# Changing an antibody against SepF, step by step

The target is cell division protein SepF: MAMKDIMGKFKSGDEYVEIDMEEEKGDKRLLVEVERLDNYADSDRLQRKVREGSILLVKIKELKAKDMEELKRAVEKLRKTCLAINGDIAGMGEDWLIMTPPSAKVHREEQSN

The starting antibody Fv, with heavy (HC) and light (LC) chains each numbered sequentially: VH: QVQLVQSGAEVKKPGASVKVSCKASGYDFTLNNYHWVRQAPGQGLEWIGKILPFNLEKHFNQKFEDRATLTVDRSTSTVYMELSSLRSEDTAVYYCAKSDFIGMDYWGQGTTVTVSS VL: DIQMTQSPSSLSASVGDRVTITCRTSGNVGNLLAWYQQKPGKAPKLLIYNVKYLADAVPSRFSGSGSGTDYTLTISSLQPEDFATYYCQHRDSYSVTFGGGTKVEIK

Folding the sequences together gives this model.
């Protein structure tokens, strides 16, 4: 629910569709992209996008229900990519992954000792 | 390793409210769903609701939607469940549990709530 | 509104027995079916997720199977520590439903 509201703010169809990238010269903000991992092959696209510097919110719900072994293989591949580029990866809730380039980090509560 | 430690036993009168705490230890408190599940004496498990601290997204069993409130204190990594308008049927052990994409893999020790005149 | 019906509600068995517990669902749960074990006075423990995958440190004598609306938990050779109550569970993005439980007792 709340992720759906957040995605609406960034992807309401208006903001990014109406922006001419050439006319938005100088915009250096990180992109936050909503993506899907519906099969193992999708991992190639996700790897490319995070290497290119995007923060990815990746929906895993459908693959989780369809094929848990394929999901595990895909997530392992994505984890290795995020480690290799000094980015970050974390699960969020039960249906999402967050992947970040090296310029961003998933905040976690620090444990005392 | 995630550990969930719940507040102590409560004795309440009918019509009162109870608020149970669940303190999580772990690096990713805000990224996990936290569920509340209760078990009346001699009965099965009954799901009350869940909350995702990241964005405060909540979902409830319809049976409890009007009486249950779930809140979070991020500074103490604690989830709270408040149940109002208590009745004797609410006598149960109340559990919190953390879930990820495989299931409810870590559970608190349980909090006994007794509702009696 | 998925309803979960476990059978039997209780059973008596001896160490070494093969035990089968069933869970029937009111609709297709799409592989989002789990099994939990609970011993008296303790919180439940996840045994099996997504129908058939064992959670960490769960002995291989436990197995799950099924599809559609019919699911089973099998203990191939019951051990003393397996006397407990077992629950099936369905979980989607919005809700969680447990079965009524199956108590496995010493004969």
């Amino acid at each position: 629910m709340a992720m759906k509201d957040i995605m609406g703010k960034f992807k309401s169809g208006d903001e990014y569709v109406e922006i001419d990238m050439e006319e938005e010269k100088g915009d250096k903000r990180l992109l936050v992209e909503v993506e899907r991992l519906d099969n193992y092959a999708d991992s190639d696209r996700l790897q490319r996008k995070v290497r290119e510097g995007s923060i990815l919110l990746v929906k895993i719900k459908e693959l989780k229900a369809k094929d848990m072994e394929e999901l595990k293989r895909a997530v392992e591949k994505l984890r290795k990519t995020c480690l290799a580029i000094n980015g970050d990866i974390a699960g969020m809730g039960e249906d999402w992954l967050i992947m970040t380039p090296p310029s961003a980090k998933v905040h976690r509560e620090e444990q005392s000792n | 390793q995630v550990q969930l430690v719940q507040s102590g036993a409560e004795v309440k009168k009918p019509g009162a409210s109870v608020k149970v705490s669940c303190k999580a230890s772990g690096y990713d408190f805000t990224l996990n769903n936290y569920h509340w599940v209760r078990q009346a004496p001699g009965q099965g498990l009954e799901w009350i609701g869940k909350i995702l601290p990241f964005n405060l997204e909540k979902h409830f069993n319809q049976k409890f939607e009007d009486r249950a409130t779930l809140t979070v204190d991020r500074s103490t990594s604690t989830v709270y469940m408040e149940l109002s308008s208590l009745r004797s049927e609410d006598t149960a052990v109340y559990y919190c549990a953390k879930s990820d994409f495989i299931g409810m893999d870590y559970w608190g020790q349980g909090t006994t709530v007794t509702v009696s005149s | 509104d998925i309803q979960m019906t476990q059978s039997p509600s209780s059973l008596s068995a001896s160490v070494g027995d093969r035990v089968t517990i069933t869970c029937r669902t009111s609709g297709n749960v799409g592989n989002l079916l789990a099994w939990y074990q609970q011993k008296p006075g303790k919180a439940p423990k996840l045994l099996i997720y997504n129908v058939k995958y064992l959670a960490d440190a769960v002995p291989s004598r436990f197995s799950g199977s099924g599809s559609g609306t019919d699911y089973t938990l099998t203990i191939s050779s019951l051990q003393p520590e397996d006397f407990a109550t077992y629950y099936c569970q369905h979980r989607d993005s919005y809700s969680v439903t447990f079965g009524g439980g199956t108590k496995v007792e010493i004969k």

Every structure and outcome here is a computed prediction, not a lab measurement.

## Step 1: HC L31->F, LC D92->N

Each step modifies the template, the best design so far, which stays until beaten. HC L31 rests against target M92 and hydrogen-bonds to G93, backbone to backbone. LC D92 grazes target E94. Would this pair mature affinity?

Prediction: No, it erodes affinity badly.

No reliable pose emerges. Phenylalanine may crowd the backbone bond, but either change could be responsible.

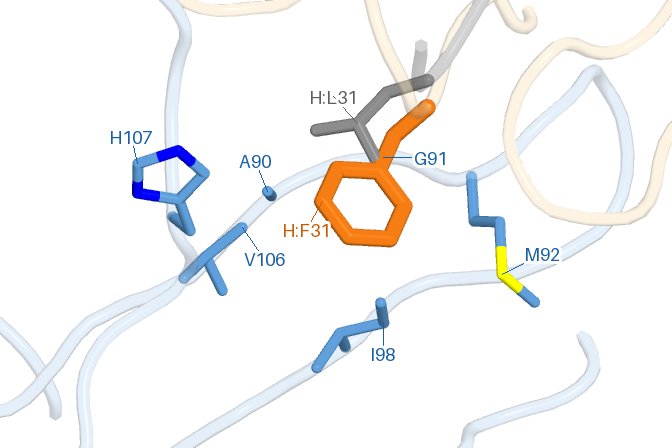
HC L31->F near target G91, M92 and I98, with old side chains gray, new ones orange and target residues blue. Each close-up shows one of several predicted models, with close polar atoms joined by dashes; only those that persist from model to model count as bonds in the text.

## Step 2: HC L31->M, HC L52->M, LC L32->M

HC L31 and, more faintly, HC L52 touch target M92 and G93, while LC L32 meets target A65. Can three methionines out-bind the template?

Prediction: No, they fall far short.

The complex is too uncertain to read, leaving no contacts to explain the loss or implicate any one methionine.

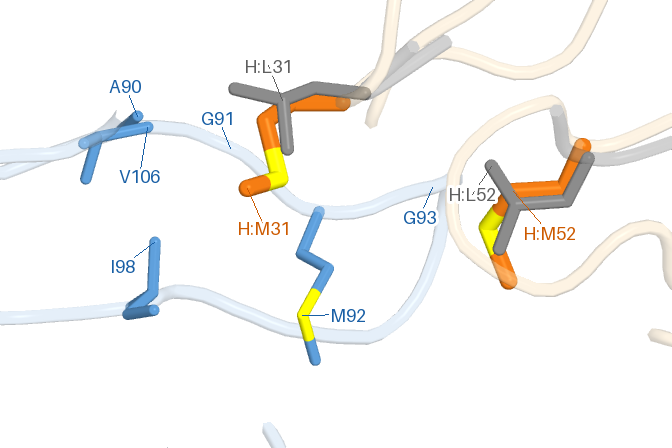
HC L31->M and L52->M near target M92 and G93.

## Step 3: HC Y27->F, HC L31->I, HC F101->K

HC Y27 leans on target R108, and HC L31 on M92. HC F101 nestles among target I60, K64, M68, L71 and E94. Do these changes cost us any binding?

Prediction: Yes, a great deal is lost.

The model cannot place the antibody confidently. Lysine is a plausible culprit, bringing positive charge into a largely hydrophobic patch beside target K64.

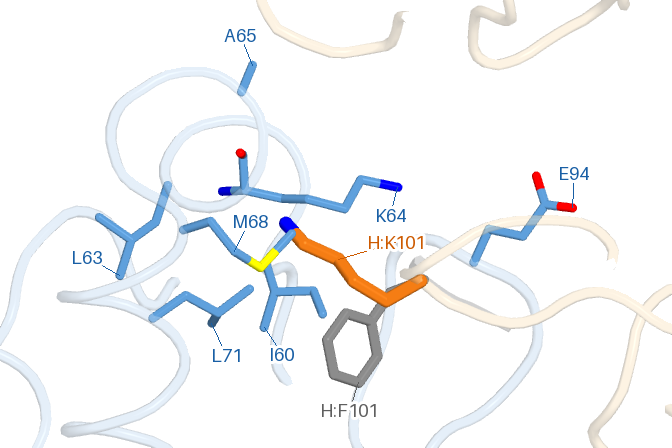
HC F101->K overlaid on the template's pose, near target I60, K64 and M68.

## Step 4: HC D28->Y, HC L52->F, HC S99->A, HC F101->I

HC D28 skims target R108, and HC L52 skims M92 and G93. HC S99 hydrogen-bonds to target E94, while HC F101 covers the patch around I60. What's the verdict?

Prediction: Favourable. Binding improves, and this becomes the template.

HC Y28 now lies against target R108, and HC F52 against M92 and G93. HC A99 touches target E94 without the hydrogen bond, but HC N33 gains one. HC I101 keeps target I60 and K64. The new rings probably turn glancing contacts into useful ones, though the four changes share the credit.

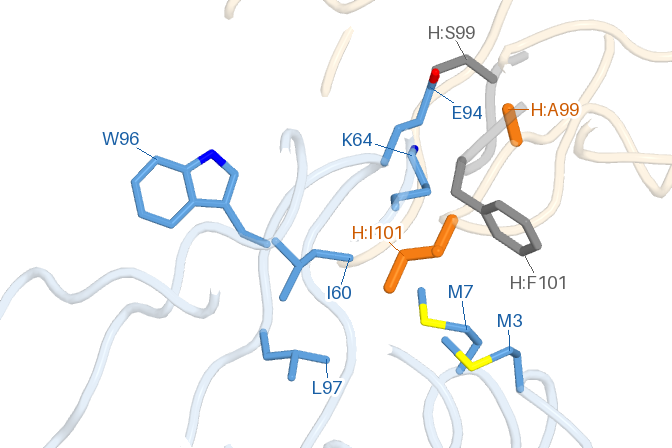
HC F101->I and S99->A near target I60, K64 and E94.

## Step 5: HC T30->N, HC L31->N, HC H35->Y, LC N31->D

HC T30 brushes target E109, HC L31 meets G93 and V106, and HC H35 hydrogen-bonds to E94. LC N31 bonds to target A65's backbone. Is this set harmful or helpful?

Prediction: Very harmful, apparently.

No dependable pose remains. Tyrosine may be too long for the bond to target E94, and aspartate cannot donate a hydrogen bond as LC N31 can.

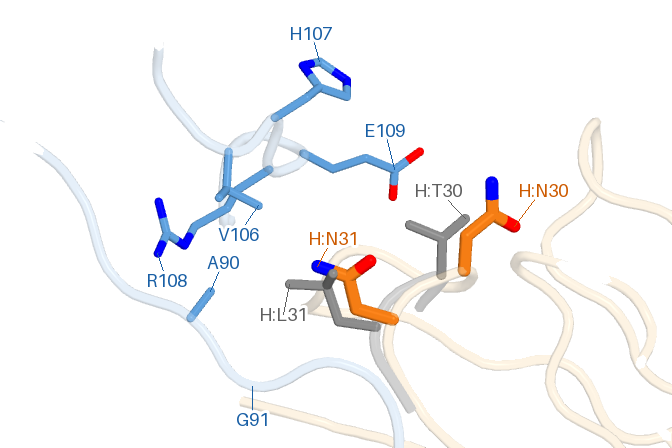
HC L31->N and T30->N near target V106 and E109.

## Step 6: HC F29->G, LC S93->L

HC F29 lightly touches target E109 and Q111. LC S93 hydrogen-bonds to target K61 and D95. Would these count as affinity-maturing changes?

Prediction: No, affinity drops sharply.

The binding arrangement is unresolved. Leucine has no hydroxyl for those charged partners, and glycine may loosen the first HC loop.

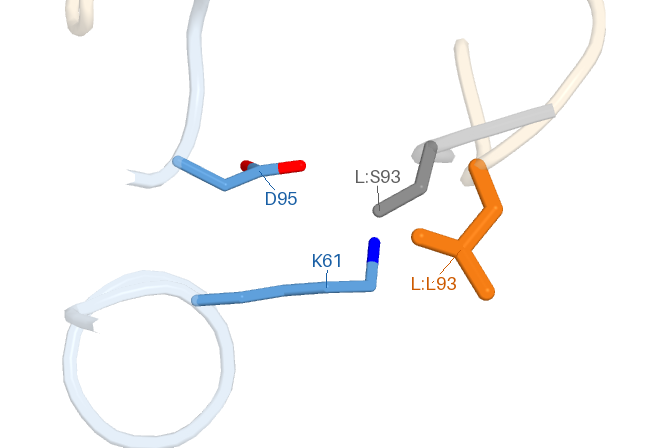
LC S93->L near target K61 and D95.

## Step 7: HC L31->M, HC N33->S, LC S93->T

HC L31 contacts target G93 and V106, HC N33 hydrogen-bonds to E94, and LC S93 bonds to K61 and D95. Can this variant out-bind the template?

Prediction: Yes, it can, and it is carried forward.

The pose shifts. HC M31 settles against target M92 and keeps the G93 bond, while HC S33 and LC T93 preserve their predecessors' hydrogen bonds. The gain may reflect a better fit around the same polar contacts. Methionine at HC 31, part of step 2's loss, is evidently acceptable in this company.

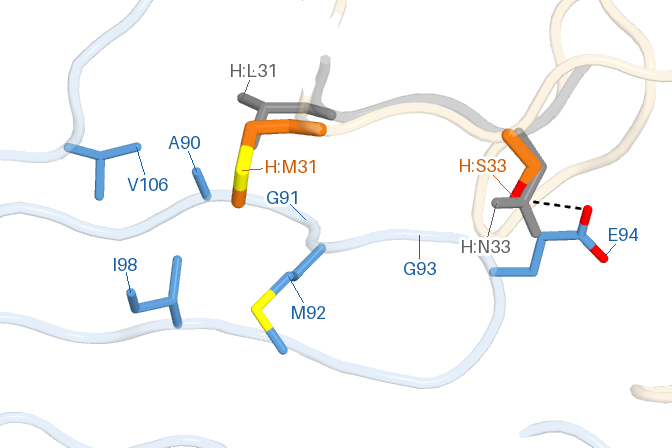
HC L31->M and N33->S near target M92, G93 and E94.

## Step 8: HC F52->A, HC D100->L, LC L32->K, LC N50->L

HC F52 covers target M92 and G93, and HC D100 grazes G93 and E94. LC L32 meets target K64 and A65, while LC N50 bonds to K64's backbone and touches M68. Is there a cost in binding?

Prediction: Yes, a heavy one.

No convincing complex forms. Losing a ring, losing a hydrogen-bonding amide and placing lysine beside target K64 could each contribute.

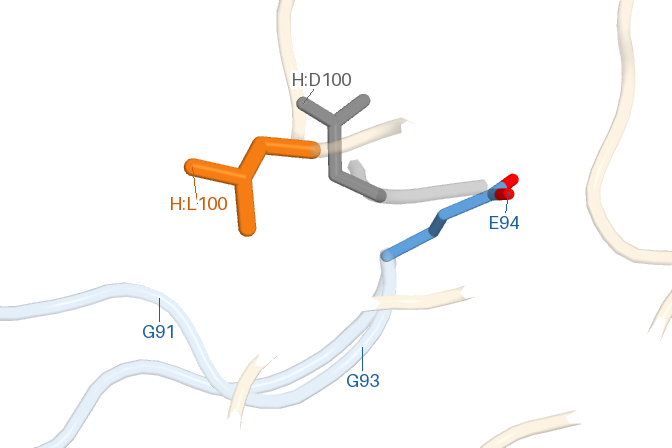
HC D100->L near target G93 and E94.

## Step 9: LC Y53->N, LC T93->N

LC Y53 rests on target M68, and LC T93 hydrogen-bonds to K61 and D95. What's the verdict on two asparagines?

Prediction: Unfavourable, with much weaker binding.

In a shifted pose, LC N53 only skims target M68, and LC N93 keeps K61 but loses D95. HC I101 also slips off target E94, and LC L32 off K64. Asparagine seems a poor substitute for the ring, the hydroxyl or both.

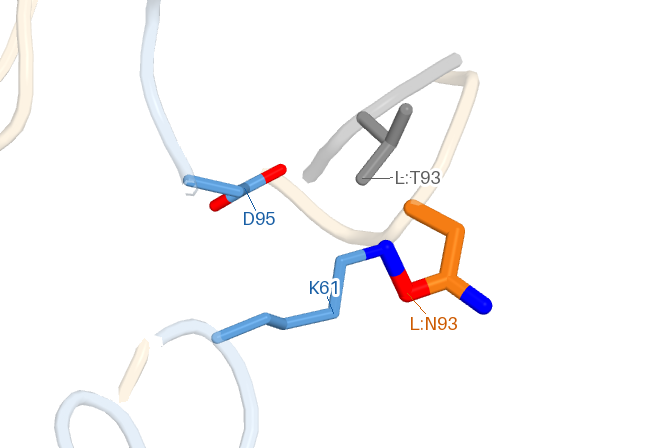
LC T93->N near target K61 and D95.

## Step 10: HC M31->L, HC S33->Y, LC G30->K, LC T93->D

HC M31 contacts target M92 and G93, and HC S33 hydrogen-bonds to E94. LC G30 brushes target A65, while LC T93 bonds to K61 and D95. Harmful or helpful?

Prediction: Strongly harmful, it appears.

The pose moves. HC L31 and LC K30 keep the old contacts, but HC Y33 touches target E94 without bonding. LC D93 forms a salt bridge with target K61 yet sits near the like-charged D95. LC R91 gains a bridge to D95, while LC L32 loses target K64 and A65. The new bridges apparently cannot offset the repulsion and lost contacts.

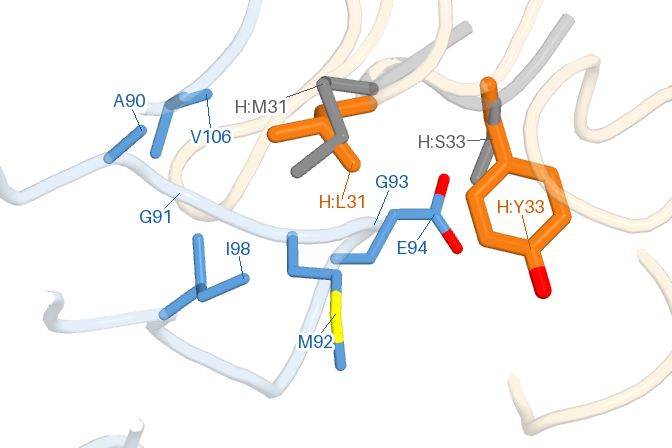
HC M31->L and S33->Y near target M92, G93 and E94.

## Step 11: HC Y28->V, LC Y49->H

HC Y28 lies against target R108. LC Y49, a framework residue, touches target M68 and K72 and hydrogen-bonds to the latter. Would this pair mature affinity?

Prediction: No, it erodes affinity.

HC V28 still meets target R108, but LC H49 retains only M68. The pose shifts, and LC N31 gains a bond to target K66's backbone. Histidine is probably too short to reach K72, and valine offers R108 less surface.

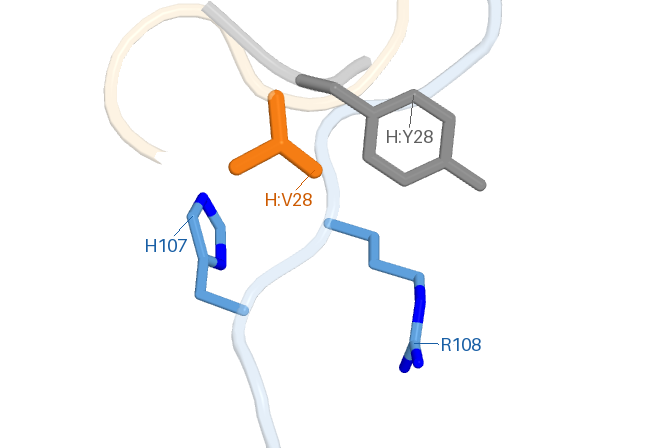
HC Y28->V near target H107 and R108, with the template overlaid.

## Step 12: HC I101->V, LC Y53->V

HC I101 touches target I60 and E94, and its backbone bonds to K64. LC Y53 sits on target M68. Can two valines out-bind the template?

Prediction: No, they trail by a wide margin.

HC V101 touches target I60 and K64, but the E94 contact and backbone bond disappear. LC V53 still meets target M68. Smaller side chains may underfill both sites, though the contacts only partly explain so large a drop.

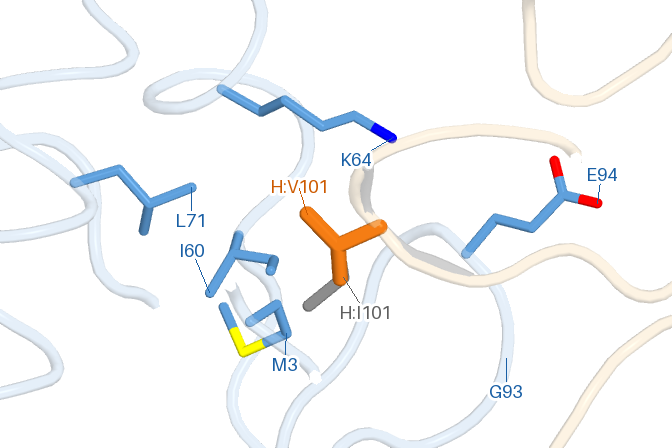
HC I101->V near target I60, K64 and E94, with the template overlaid.

## Step 13: HC Y27->W, HC I101->M, LC N31->F, LC N50->H

HC Y27 grazes target E109, and HC I101 contacts I60, K64 and E94. LC N31 and N50 bond to the backbone of target A65 and K64, respectively. Do we give up any binding?

Prediction: Yes, binding suffers greatly.

The antibody repositions. HC W27 stays peripheral, and HC M101 keeps only target I60. LC F31 meets target K66, D67 and M68, and LC H50 meets K64 and M68, but neither bonds to the backbone. LC Y94 replaces LC T93 in bonding to target K61. Added bulk seems not to compensate for the lost backbone bonds.

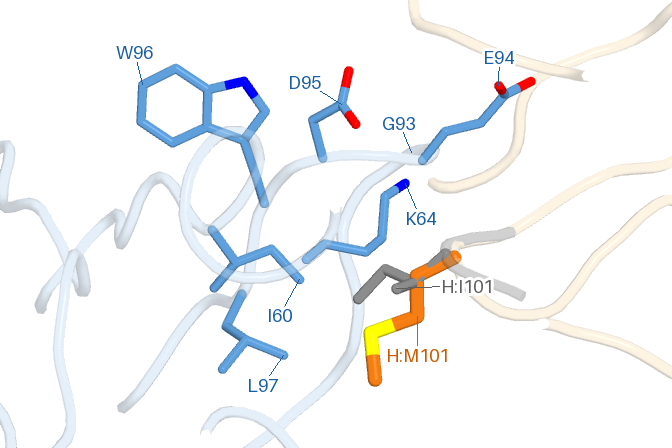
HC I101->M near target I60, K64 and E94.

## Step 14: HC H35->Y, HC K50->M, HC A99->L

All three old residues engage target E94: HC H35 by hydrogen bond, HC K50 by salt bridge and HC A99 by close contact. What's the verdict?

Prediction: Strongly unfavourable for binding.

The model finds no trustworthy pose. Removing the positive charge while adding bulk probably leaves the glutamate crowded and short of polar partners.

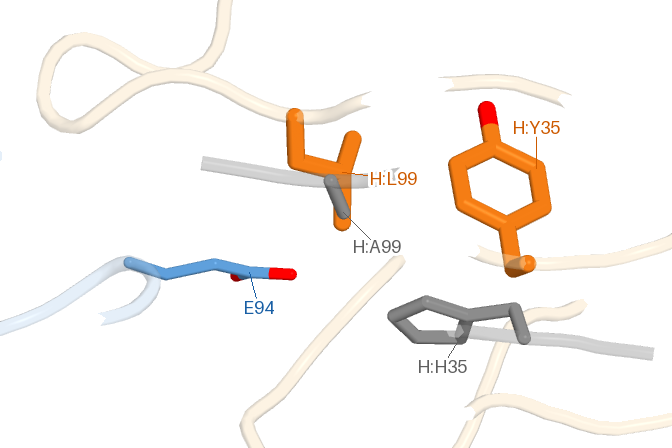
HC A99->L and H35->Y near target E94.

## Step 15: LC G30->Y, LC N50->I, LC Y53->S

LC G30 skims target A65. LC N50 bonds to target K64's backbone and, like LC Y53, touches M68. Are these changes harmful or helpful?

Prediction: Very harmful, by all appearances.

The pose shifts. LC Y30 makes only faint contact, LC I50 meets target M68 and K72, and LC S53 hydrogen-bonds to K72. Despite new contacts with target K61, the bonds to K64 and A65 vanish, and LC Y49 leaves M68. The grip on this helix likely loosens.

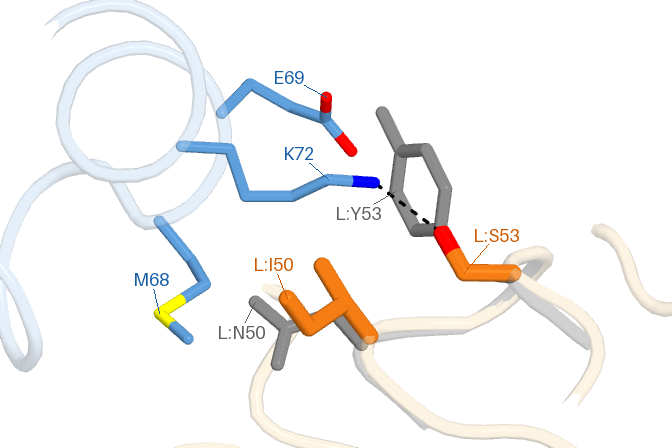
LC N50->I and Y53->S near target M68, E69 and K72, with the template overlaid.

## Step 16: HC Y28->F, LC A55->M

HC Y28 leans on target R108, while LC A55 has no consistent target contact. Would this pair be considered affinity-maturing?

Prediction: Yes, it matures affinity and becomes the template.

HC F28 keeps target R108. Its backbone and that of HC T30 now bond to target E109, and HC Y27 reaches E110. The HC loop may sit more snugly without the hydroxyl. LC M55 stays off the target, but could help indirectly.

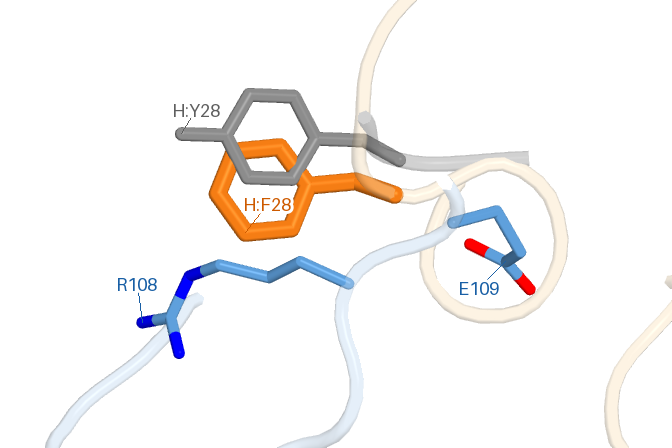
HC Y28->F near target R108 and E109.

## Step 17: HC D100->R, LC Y49->F

HC D100 brushes target G93 and E94. LC Y49 touches target M68 and hydrogen-bonds to K72. Can this variant out-bind the template?

Prediction: No, it falls short.

HC R100 forms no salt bridge with target E94, and HC I101 loses L97. LC F49 keeps target M68 but loses K72, echoing step 11 and suggesting that the tyrosine hydroxyl matters here.

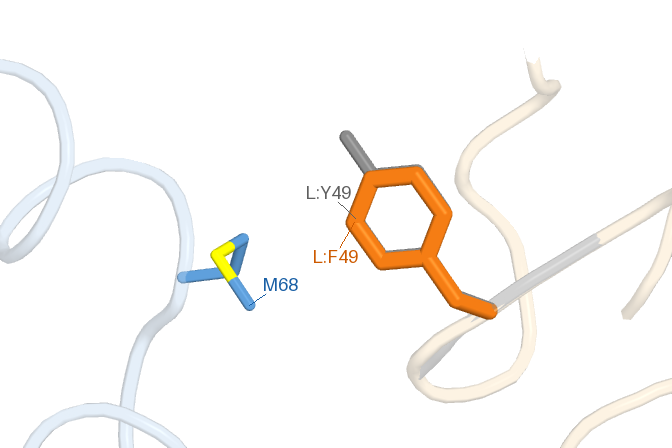
LC Y49->F near target M68, with the template overlaid.

## Step 18: HC A99->R, HC I101->Y, LC L32->V

HC A99 abuts target E94, HC I101 contacts I60, K64, E94 and L97, and LC L32 meets K64 and A65. Does this trio cost us binding?

Prediction: Yes, and the loss is large.

No credible pose emerges. Arginine could complement target E94 in charge but may not fit, as step 14's leucine also hints. The other changes could contribute too.

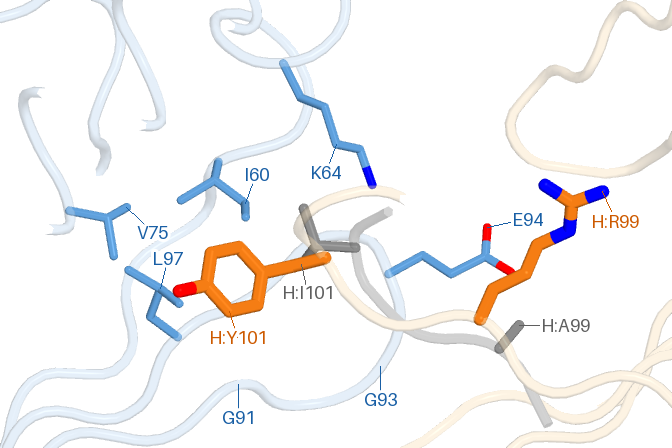
HC I101->Y and A99->R near target I60, K64 and E94.

## The resulting design

The best design comes from step 16 and combines the changes from steps 4, 7 and 16. It has a confidently modelled interface and is predicted to bind far better than the start.

Its sequence: VH: QVQLVQSGAEVKKPGASVKVSCKASGYFFTMNSYHWVRQAPGQGLEWIGKIFPFNLEKHFNQKFEDRATLTVDRSTSTVYMELSSLRSEDTAVYYCAKADIIGMDYWGQGTTVTVSS VL: DIQMTQSPSSLSASVGDRVTITCRTSGNVGNLLAWYQQKPGKAPKLLIYNVKYLMDAVPSRFSGSGSGTDYTLTISSLQPEDFATYYCQHRDTYSVTFGGGTKVEIK

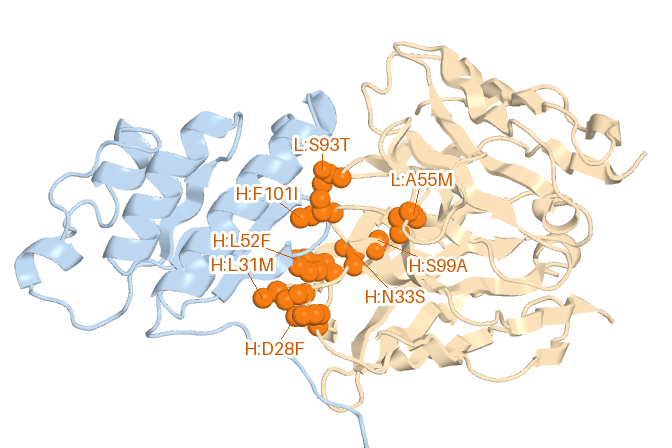
The whole final complex, with the target pale blue, the antibody pale orange and side chains that differ from the start as orange spheres.

## What SepF wants from a binder

The predictions favor a compact polar nest around target E94: hydrogen bonds from HC S33 and H35, salt bridges from HC K50 and LC R91, and a small residue at HC 99. Beside it, they favor hydrophobic cover, with HC M31 and F52 on target M92 and G93, and HC I101 on I60 and L97. An aromatic HC 28 suits target R108, with the neighbouring HC backbone bonding to E109.

Along the target's helix, they favor LC N31 and N50 for backbone bonds, LC L32 against K64 and A65, and tyrosines at LC 49 and 53 over M68, the first also bonding to K72. A small hydroxyl side chain at LC 93 serves both target K61 and D95.

Because changes always come in groups, individual roles remain inferences. Still, the predictions argue against crowding target E94, adding like charges beside K64 or D95, shrinking the LC tyrosines, or trading hydrogen bonds for bulk.